Client: An isoleucine on one of the target's helices stands out, with four side chains of the starting minibinder gathered around it. The target is a DUF222 domain-containing protein from Frankia canadensis, possibly just one domain of it.

Target sequence: MEGEGARLVALLREAIDQGLRGPGDLIAGAPGLIDIIAPHSSDQIAGADRAHSIIRASMQALDSDARTALRALYGLDRPRPKPPAPPDRQGQRKSTPRRTVLLTATQRRAAAGRVIQRSGITWQRAYETIYLTDLAAEILRRVRTGDDTTHGRPRGWMPYEPPPPPPAASFQPRAPERNRGTSTPDTGKPEA

Starting binder: HHHEEEEEEEEEEKKKEEEEAYEEFQEAARDQLRKLRRRLREAEEAAARGEGGEEAEREIERLRERIRFLIRQATEIFLRRLRRRSQ

Predicted structure:
Amino acid sequence: MEGEGARLVALLREAIDQGLRGPGDLIAGAPGLIDIIAPHSSDQIAGADRAHSIIRASMQALDSDARTALRALYGLDRPRPKPPAPPDRQGQRKSTPRRTVLLTATQRRAAAGRVIQRSGITWQRAYETIYLTDLAAEILRRVRTGDDTTHGRPRGWMPYEPPPPPPAASFQPRAPERNRGTSTPDTGKPEA
Amino acid sequence: HHHEEEEEEEEEEKKKEEEEAYEEFQEAARDQLRKLRRRLREAEEAAARGEGGEEAEREIERLRERIRFLIRQATEIFLRRLRRRSQ
Repeated sequence: MEGEGARLVALLREAIDQGLRGPGDLIAGAPGLIDIIAPHSSDQIAGADRAHSIIRASMQALDSDARTALRALYGLDRPRPKPPAPPDRQGQRKSTPRRTVLLTATQRRAAAGRVIQRSGITWQRAYETIYLTDLAAEILRRVRTGDDTTHGRPRGWMPYEPPPPPPAASFQPRAPERNRGTSTPDTGKPEA
Repeated sequence: HHHEEEEEEEEEEKKKEEEEAYEEFQEAARDQLRKLRRRLREAEEAAARGEGGEEAEREIERLRERIRFLIRQATEIFLRRLRRRSQ
């Protein structure tokens, strides 16, 4: 387990040049990621797809600076976000090839550095390893636990929100939760 | 004659650059640890207020694991540097 983290960070760094816009980039730039992230896949394409999905989900779990910087670093930020699909083009399939322009690694490091108000050189020399370590920790947590969620968004948030809760004093959950008029776990926090 | 001095100067400059990069890495690690610990405190306070329930507890666990992993990674990099210097 100890060397696995360093190896994963090294492979994530190796993937920077090619980017991670999709599983194809992963295969071309750092196929060793598949061995760590999706080790039981019998098919390289399926393994790359799973590994790429896990990497993207792991980025979503990071703090916003790290997420934004790492998305820029790997070409995921999509500088031209698609507006909501206009309803007048239903059934239009985007069969255009992956036309995402991949800036150079130097440009992407500069963009990542700007997120934290540092130069691309300072990013590369110092912050890149730290943020890759954060990403690697979350990746390994997901691999180890089998957590396959995309952070609890089963298809985006539903517009249906539960009705406002009744007054908390009359609310009785079925299972014992920690939200009784606020479930206050009074574990010995050193607040006082 | 004189080319030996140029080789020594190049090697010494590379060594200084590596030391500067490592110092910047340590500063970045301290900065990130400080940020993660702040977020951990905020998540713990939200959990104490009963906000988020299981999601808050998962966030606390994730932050603790990230902090532990970052410290381990920084330690591993330090040990690797020592090994290179001693052969």

Consultant: That is target Ile130, touched by Phe25, Ala29 and Gln32 from the binder's first helix and Leu70 from its second. Every structure and binding verdict here comes from computation, not experiment.

Client: The first mutant is E76K, in the second helix, where the binder's Glu76 only grazes target Ala6.

Consultant: It is predicted to improve binding and becomes the incumbent, the design that subsequent changes build on and are compared with. Lys76 has no stable partner on the target, so contacts don't explain the gain.

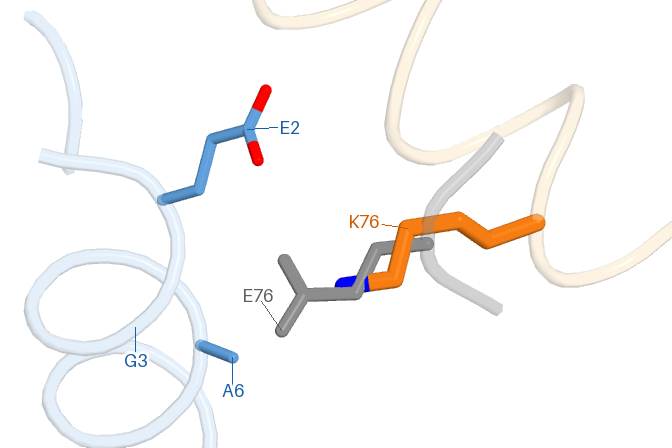
E76K near target Glu2, Gly3 and Ala6, with the old side chain gray, the new one orange and target residues blue. Throughout, dashed lines are the polar contacts of just the one model drawn; the text counts only contacts that most of the models share.

Client: What about L70F? The binder's Leu70 rests against target Ile130 and Thr133.

Consultant: Predicted binding is about the same, so leucine stays. Phenylalanine keeps both contacts and reaches target Asp134 as the pose shifts. Contacts elsewhere come and go, perhaps cancelling out.

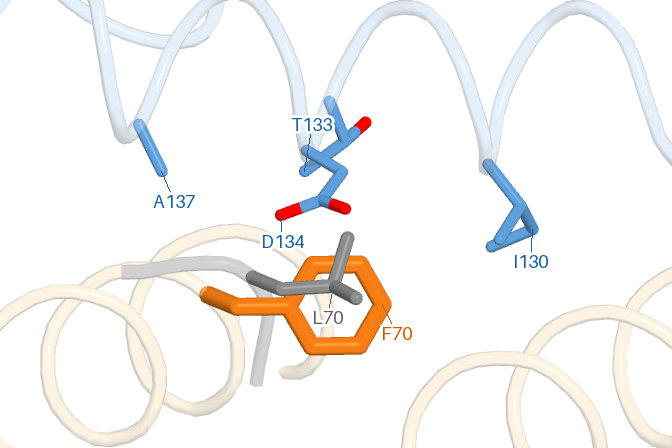
L70F with target Ile130, Thr133, Asp134 and Ala137, the old binder overlaid on the new pose.

Client: In the first helix, D31W replaces an aspartate that hydrogen-bonds to target Tyr127.

Consultant: That is predicted to impair binding severely. The mutant has no reliable pose, so any explanation is tentative, but the bulky indole may not fit beside the tyrosine.

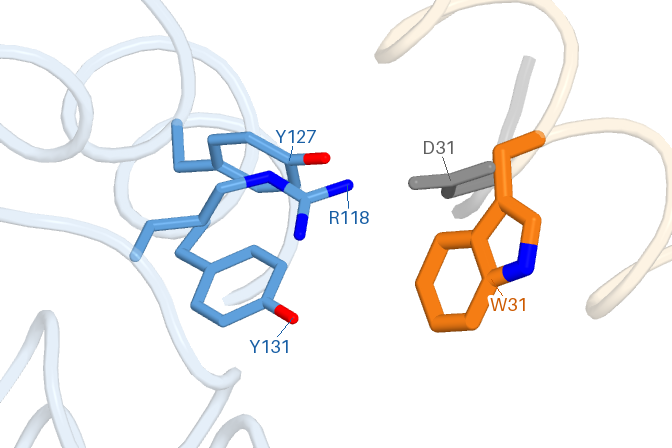
D31W placed on the earlier pose, beside target Arg118, Tyr127 and Tyr131.

Client: And L70H, at the leucine touching target Ile130 and Thr133?

Consultant: Histidine is predicted to impair binding greatly, and no trustworthy pose emerges. Since the larger phenylalanine is tolerated, the likely trouble is polarity at a hydrophobic contact.

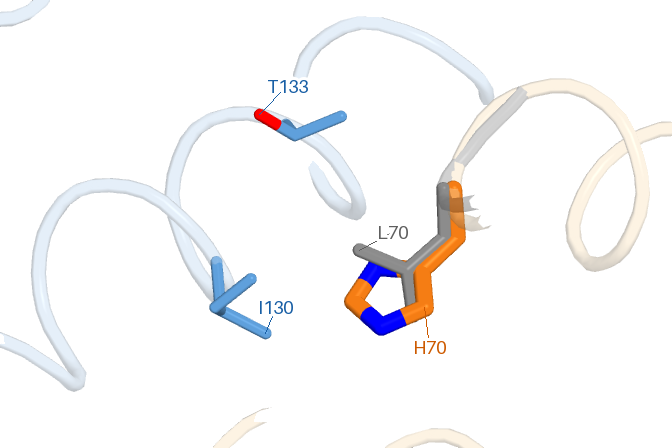
L70H placed on the earlier pose, with target Ile130 and Thr133.

Client: A28G removes the methyl group that the first helix sets against target Ala126 and Tyr127.

Consultant: This change is predicted to impair binding sharply, leaving the pose uncertain. Glycine probably costs both a close packing contact and some helix stability, because its flexible backbone favors unfolding.

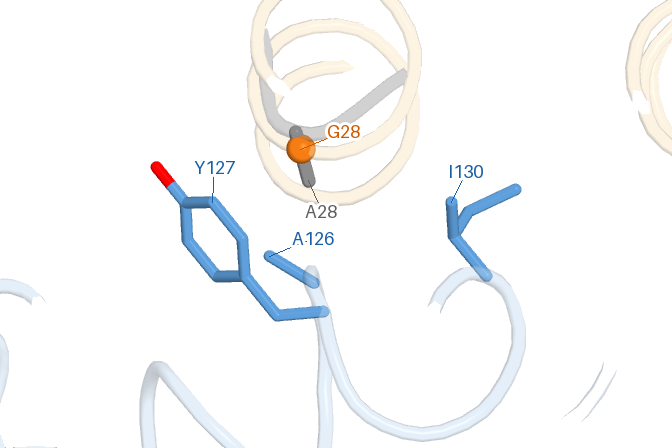
A28G with target Ala126, Tyr127 and Ile130.

Client: How does L36G fare? The binder's Leu36, in the first helix, hardly reaches target Asp134.

Consultant: It is predicted to impair binding heavily, with no dependable pose. So slight a contact cannot readily explain that. The leucine may instead support the binder's own fold.

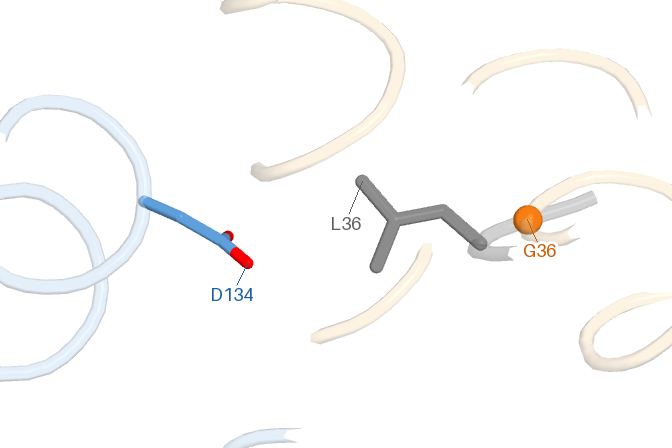
L36G placed on the earlier pose, near target Asp134.

Client: E24G takes away a first-helix glutamate that forms a salt bridge with target Arg125.

Consultant: The change is predicted to impair binding, though less than the other two glycines. The pose is unresolved. Losing the charge pair might matter, but so might loosening the helix.

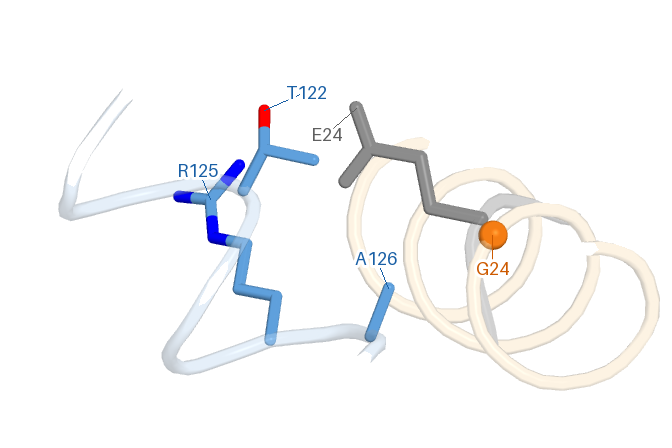
E24G with target Thr122, Arg125 and Ala126.

Client: In the second helix, R62S replaces an arginine lying against target Arg141, their positive charges close together.

Consultant: This mutant is predicted to improve binding greatly and becomes the incumbent. Ser62 still touches target Arg141 and hydrogen-bonds to target Glu138. The pose shifts, bringing the binder's Glu61 against target Arg141 and into a salt bridge with target Arg144. Relief of charge repulsion is a likely cause. The binder's Glu27 and Asp31 lose their links to target Arg118 and Tyr127, so those appear dispensable.

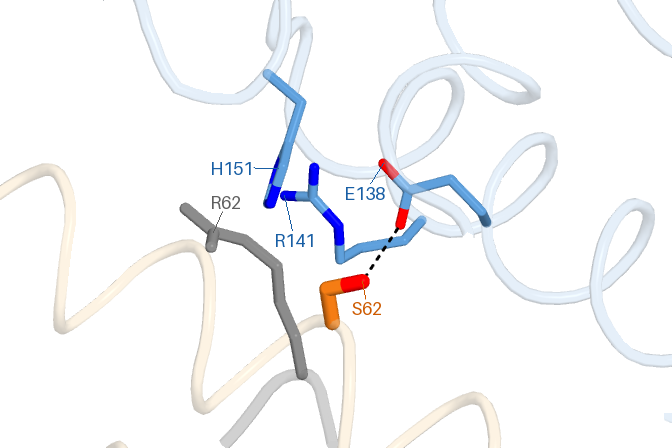
R62S with target Glu138, Arg141 and His151.

Client: What happens with E55L? That second-helix glutamate just brushes target Gly152.

Consultant: Predicted binding is essentially unchanged, and the incumbent stays. Leucine makes the same glancing contact, suggesting that this position is too peripheral to matter much.

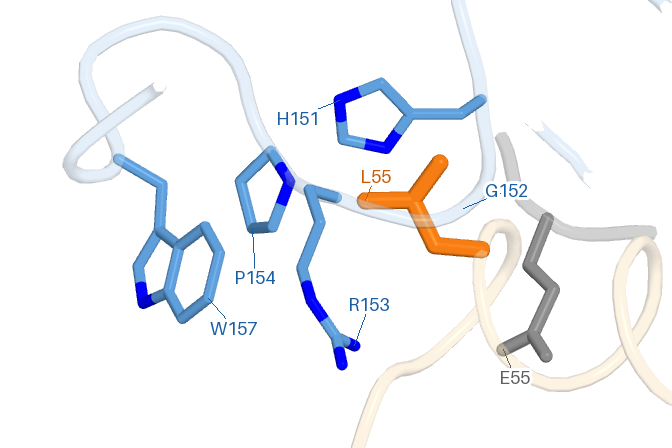
E55L near target His151, Gly152, Arg153, Pro154 and Trp157.

Client: L36R returns to the binder leucine at the fringe of target Asp134.

Consultant: It is predicted to impair binding severely, even though Arg36 forms a salt bridge with that aspartate. The pose shifts, the binder's Gln32 loses its hydrogen bond to the same aspartate, and its Glu61 and Ser62 lose contacts with target Arg144 and Arg141, respectively. The new pair may displace better interactions or, as with glycine, the fold may miss its leucine.

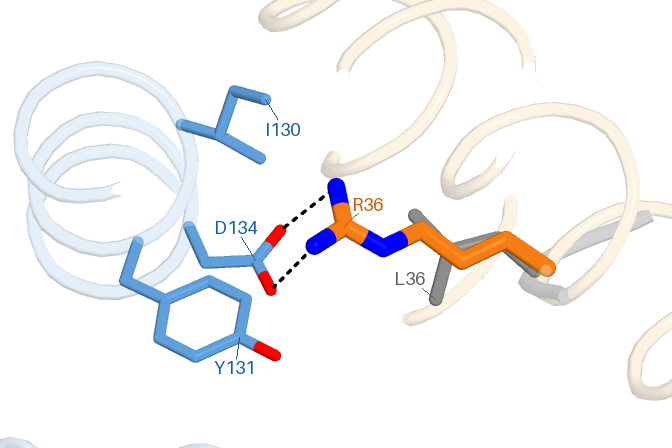
L36R with target Ile130, Tyr131 and Asp134, the old binder overlaid on the new pose.

Client: And E61P? The binder's Glu61 now leans on target Arg141 and pairs with target Arg144.

Consultant: Proline is predicted to impair binding strongly. It holds no steady target contact and, lacking a backbone amide hydrogen, probably distorts the second helix. The binder's Glu27 and Asp31 regain their earlier partners, but that does not compensate.

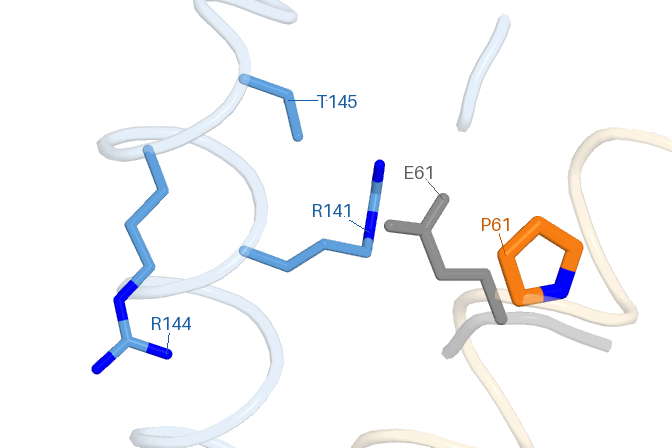
E61P with target Arg141, Arg144 and Thr145.

Client: One turn along, E65T replaces another glutamate salt-bridged to target Arg144.

Consultant: That is predicted to improve binding, and it is carried forward. Thr65 nestles against target Ala137, and the binder's Ala29 regains contact with target Ile130. A compact side chain may fit more closely here, outweighing both the lost salt bridge and a new like-charge approach between the binder's Arg68 and target Arg144.

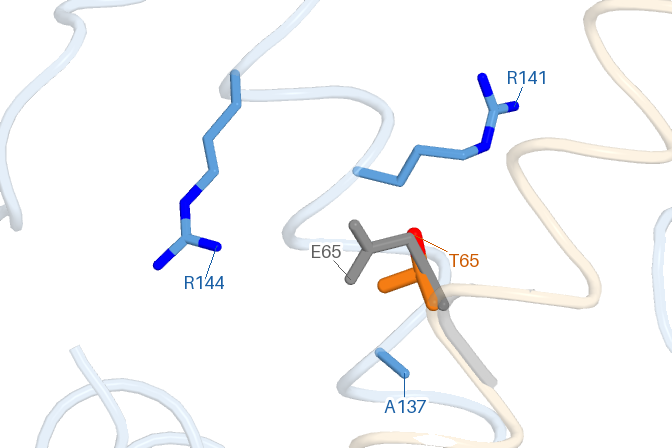
E65T with target Ala137, Arg141 and Arg144.

Client: What does L70M do? The leucine still sits on target Ile130 and Thr133.

Consultant: It leaves predicted binding about level and is not kept. Methionine preserves those contacts and adds target Asp134, while the binder's Phe69 trades target Leu140 for Thr133. As with phenylalanine, being hydrophobic seems to matter more than exact shape.

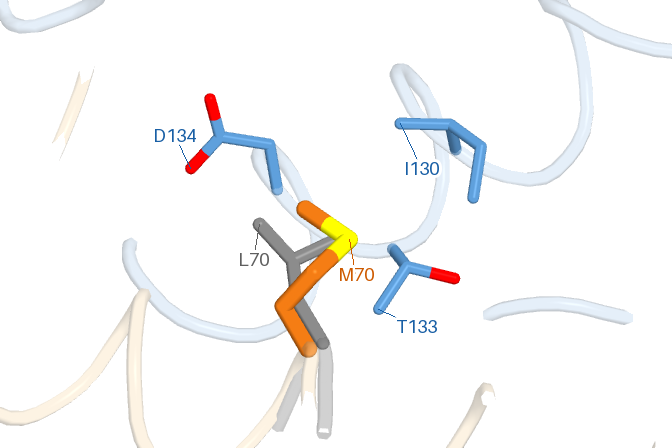
L70M with target Ile130, Thr133 and Asp134.

Client: E61Q neutralizes a glutamate that, in this incumbent, touches target Arg141 and forms a salt bridge with it.

Consultant: No real change in binding is predicted, so glutamate remains. Gln61 stays against the arginine and hydrogen-bonds to it. A polar partner that suits a helix apparently suffices, which proline cannot offer.

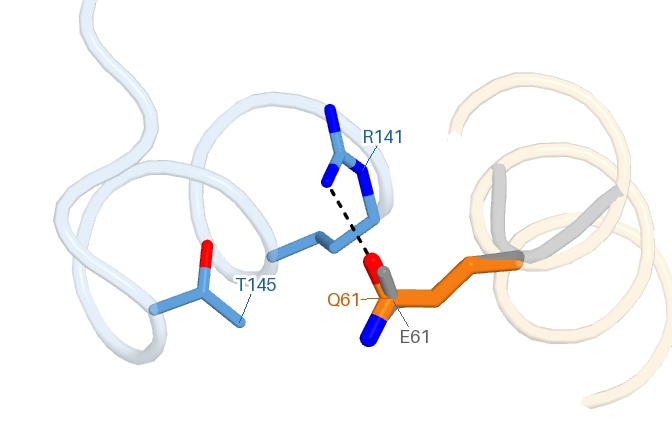
E61Q with target Arg141 and Thr145, the old binder overlaid on the new pose.

Client: F25Y adds a hydroxyl to the first-helix ring that covers target Ala126, Thr129 and Ile130.

Consultant: Predicted binding holds roughly steady, and the incumbent stands. Of those three contacts, tyrosine keeps only Ile130, and the binder's Gln73 loses target Thr133. Covering the isoleucine may be the ring's main contribution.

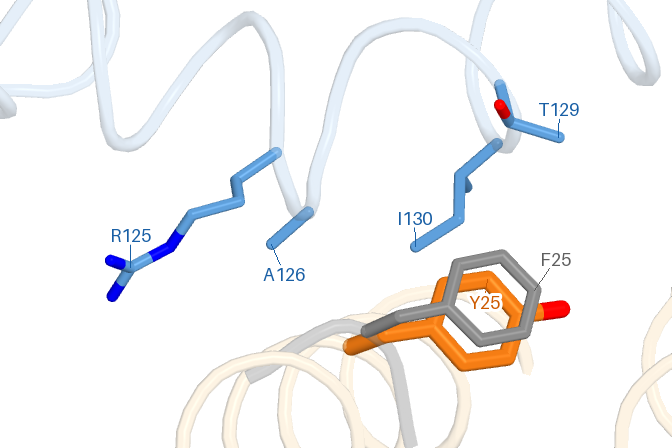
F25Y with target Arg125, Ala126, Thr129 and Ile130.

Client: How about E24K? The binder's Glu24 now only skims target Thr122 and Ala126.

Consultant: Reversing the charge is predicted to impair binding. The pose shifts, yet lysine makes the same faint contacts, so they offer no explanation. Repulsion from nearby target arginines is one possibility.

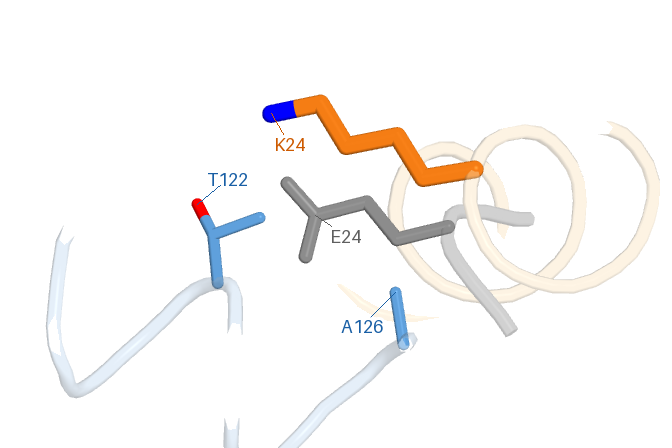
E24K with target Thr122 and Ala126.

Client: And E24L, at that same glutamate beside target Thr122 and Ala126?

Consultant: Binding is predicted to stay much the same, so the change is dropped. Leucine lightly touches both residues, plus target Arg118. A negative charge thus seems unnecessary here, which favors helix loosening as the reason for the glycine result, although that mutant comes from an earlier incumbent.

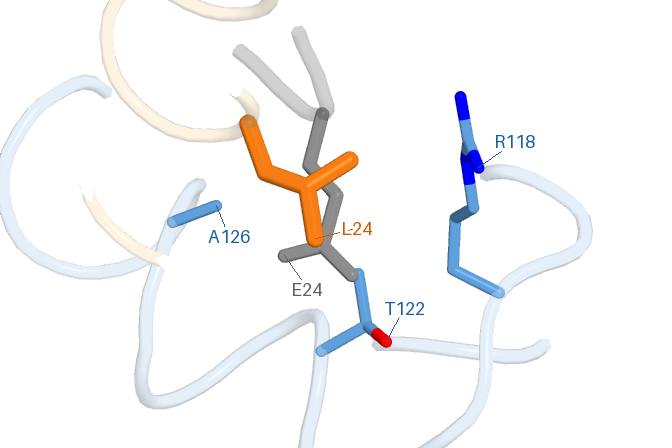
E24L with target Arg118, Thr122 and Ala126.

Client: A28Q lengthens the binder's alanine that rests on target Tyr127.

Consultant: It is predicted to impair binding greatly. Gln28 touches the tyrosine and even hydrogen-bonds to it, but the binder's Lys35 loses its salt bridge with target Asp65, and its Leu70 loses target Thr133. Taken with glycine, this suggests a space that suits alanine, where a longer side chain disturbs the fit elsewhere.

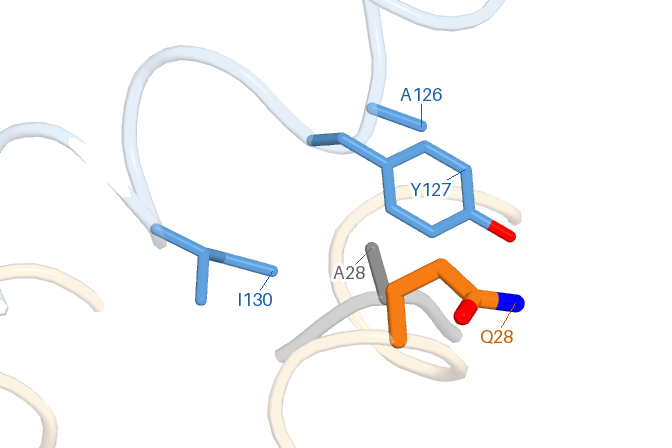
A28Q with target Ala126, Tyr127 and Ile130.

Client: Which design comes out best overall?

Consultant: The one carrying E76K, R62S and E65T, which together are predicted to improve binding greatly over the start.

Final binder: HHHEEEEEEEEEEKKKEEEEAYEEFQEAARDQLRKLRRRLREAEEAAARGEGGEEAEREIESLRTRIRFLIRQATKIFLRRLRRRSQ

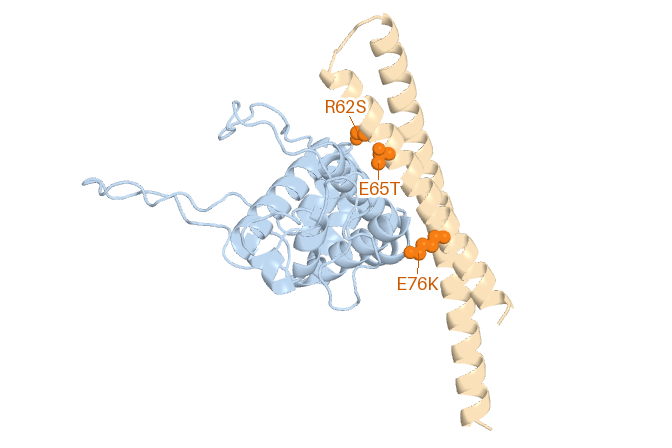
The final complex, with the target pale blue, the binder pale orange and side chains that differ from the start as orange spheres.

Client: So what does this target want from a binder?

Consultant: The predictions favor hydrophobic cover for target Ile130 and its neighbors. On the binder, that means an aromatic ring at position 25, alanine at 28, and leucine, methionine or phenylalanine at 70. Leu36 is worth keeping despite its scant contact. The binder's Phe69 extends the packing to target Ala137 and Leu140, its Gln32 and Arg66 engage target Asp134, and its Lys35 pairs with target Asp65, though no mutant tests those four.

Facing target Ala137, Glu138 and Arg141, the predictions favor a binder with threonine at 65, serine in place of arginine at 62, and glutamate or glutamine at 61. They also prefer lysine to glutamate at 76, for unclear reasons.

They disfavor glycine or proline at the helical positions tried, tryptophan at 31, histidine at 70 and lysine at 24. They also warn against glutamine at 28 and arginine at 36, where a new hydrogen bond or salt bridge comes with losses elsewhere in the interface.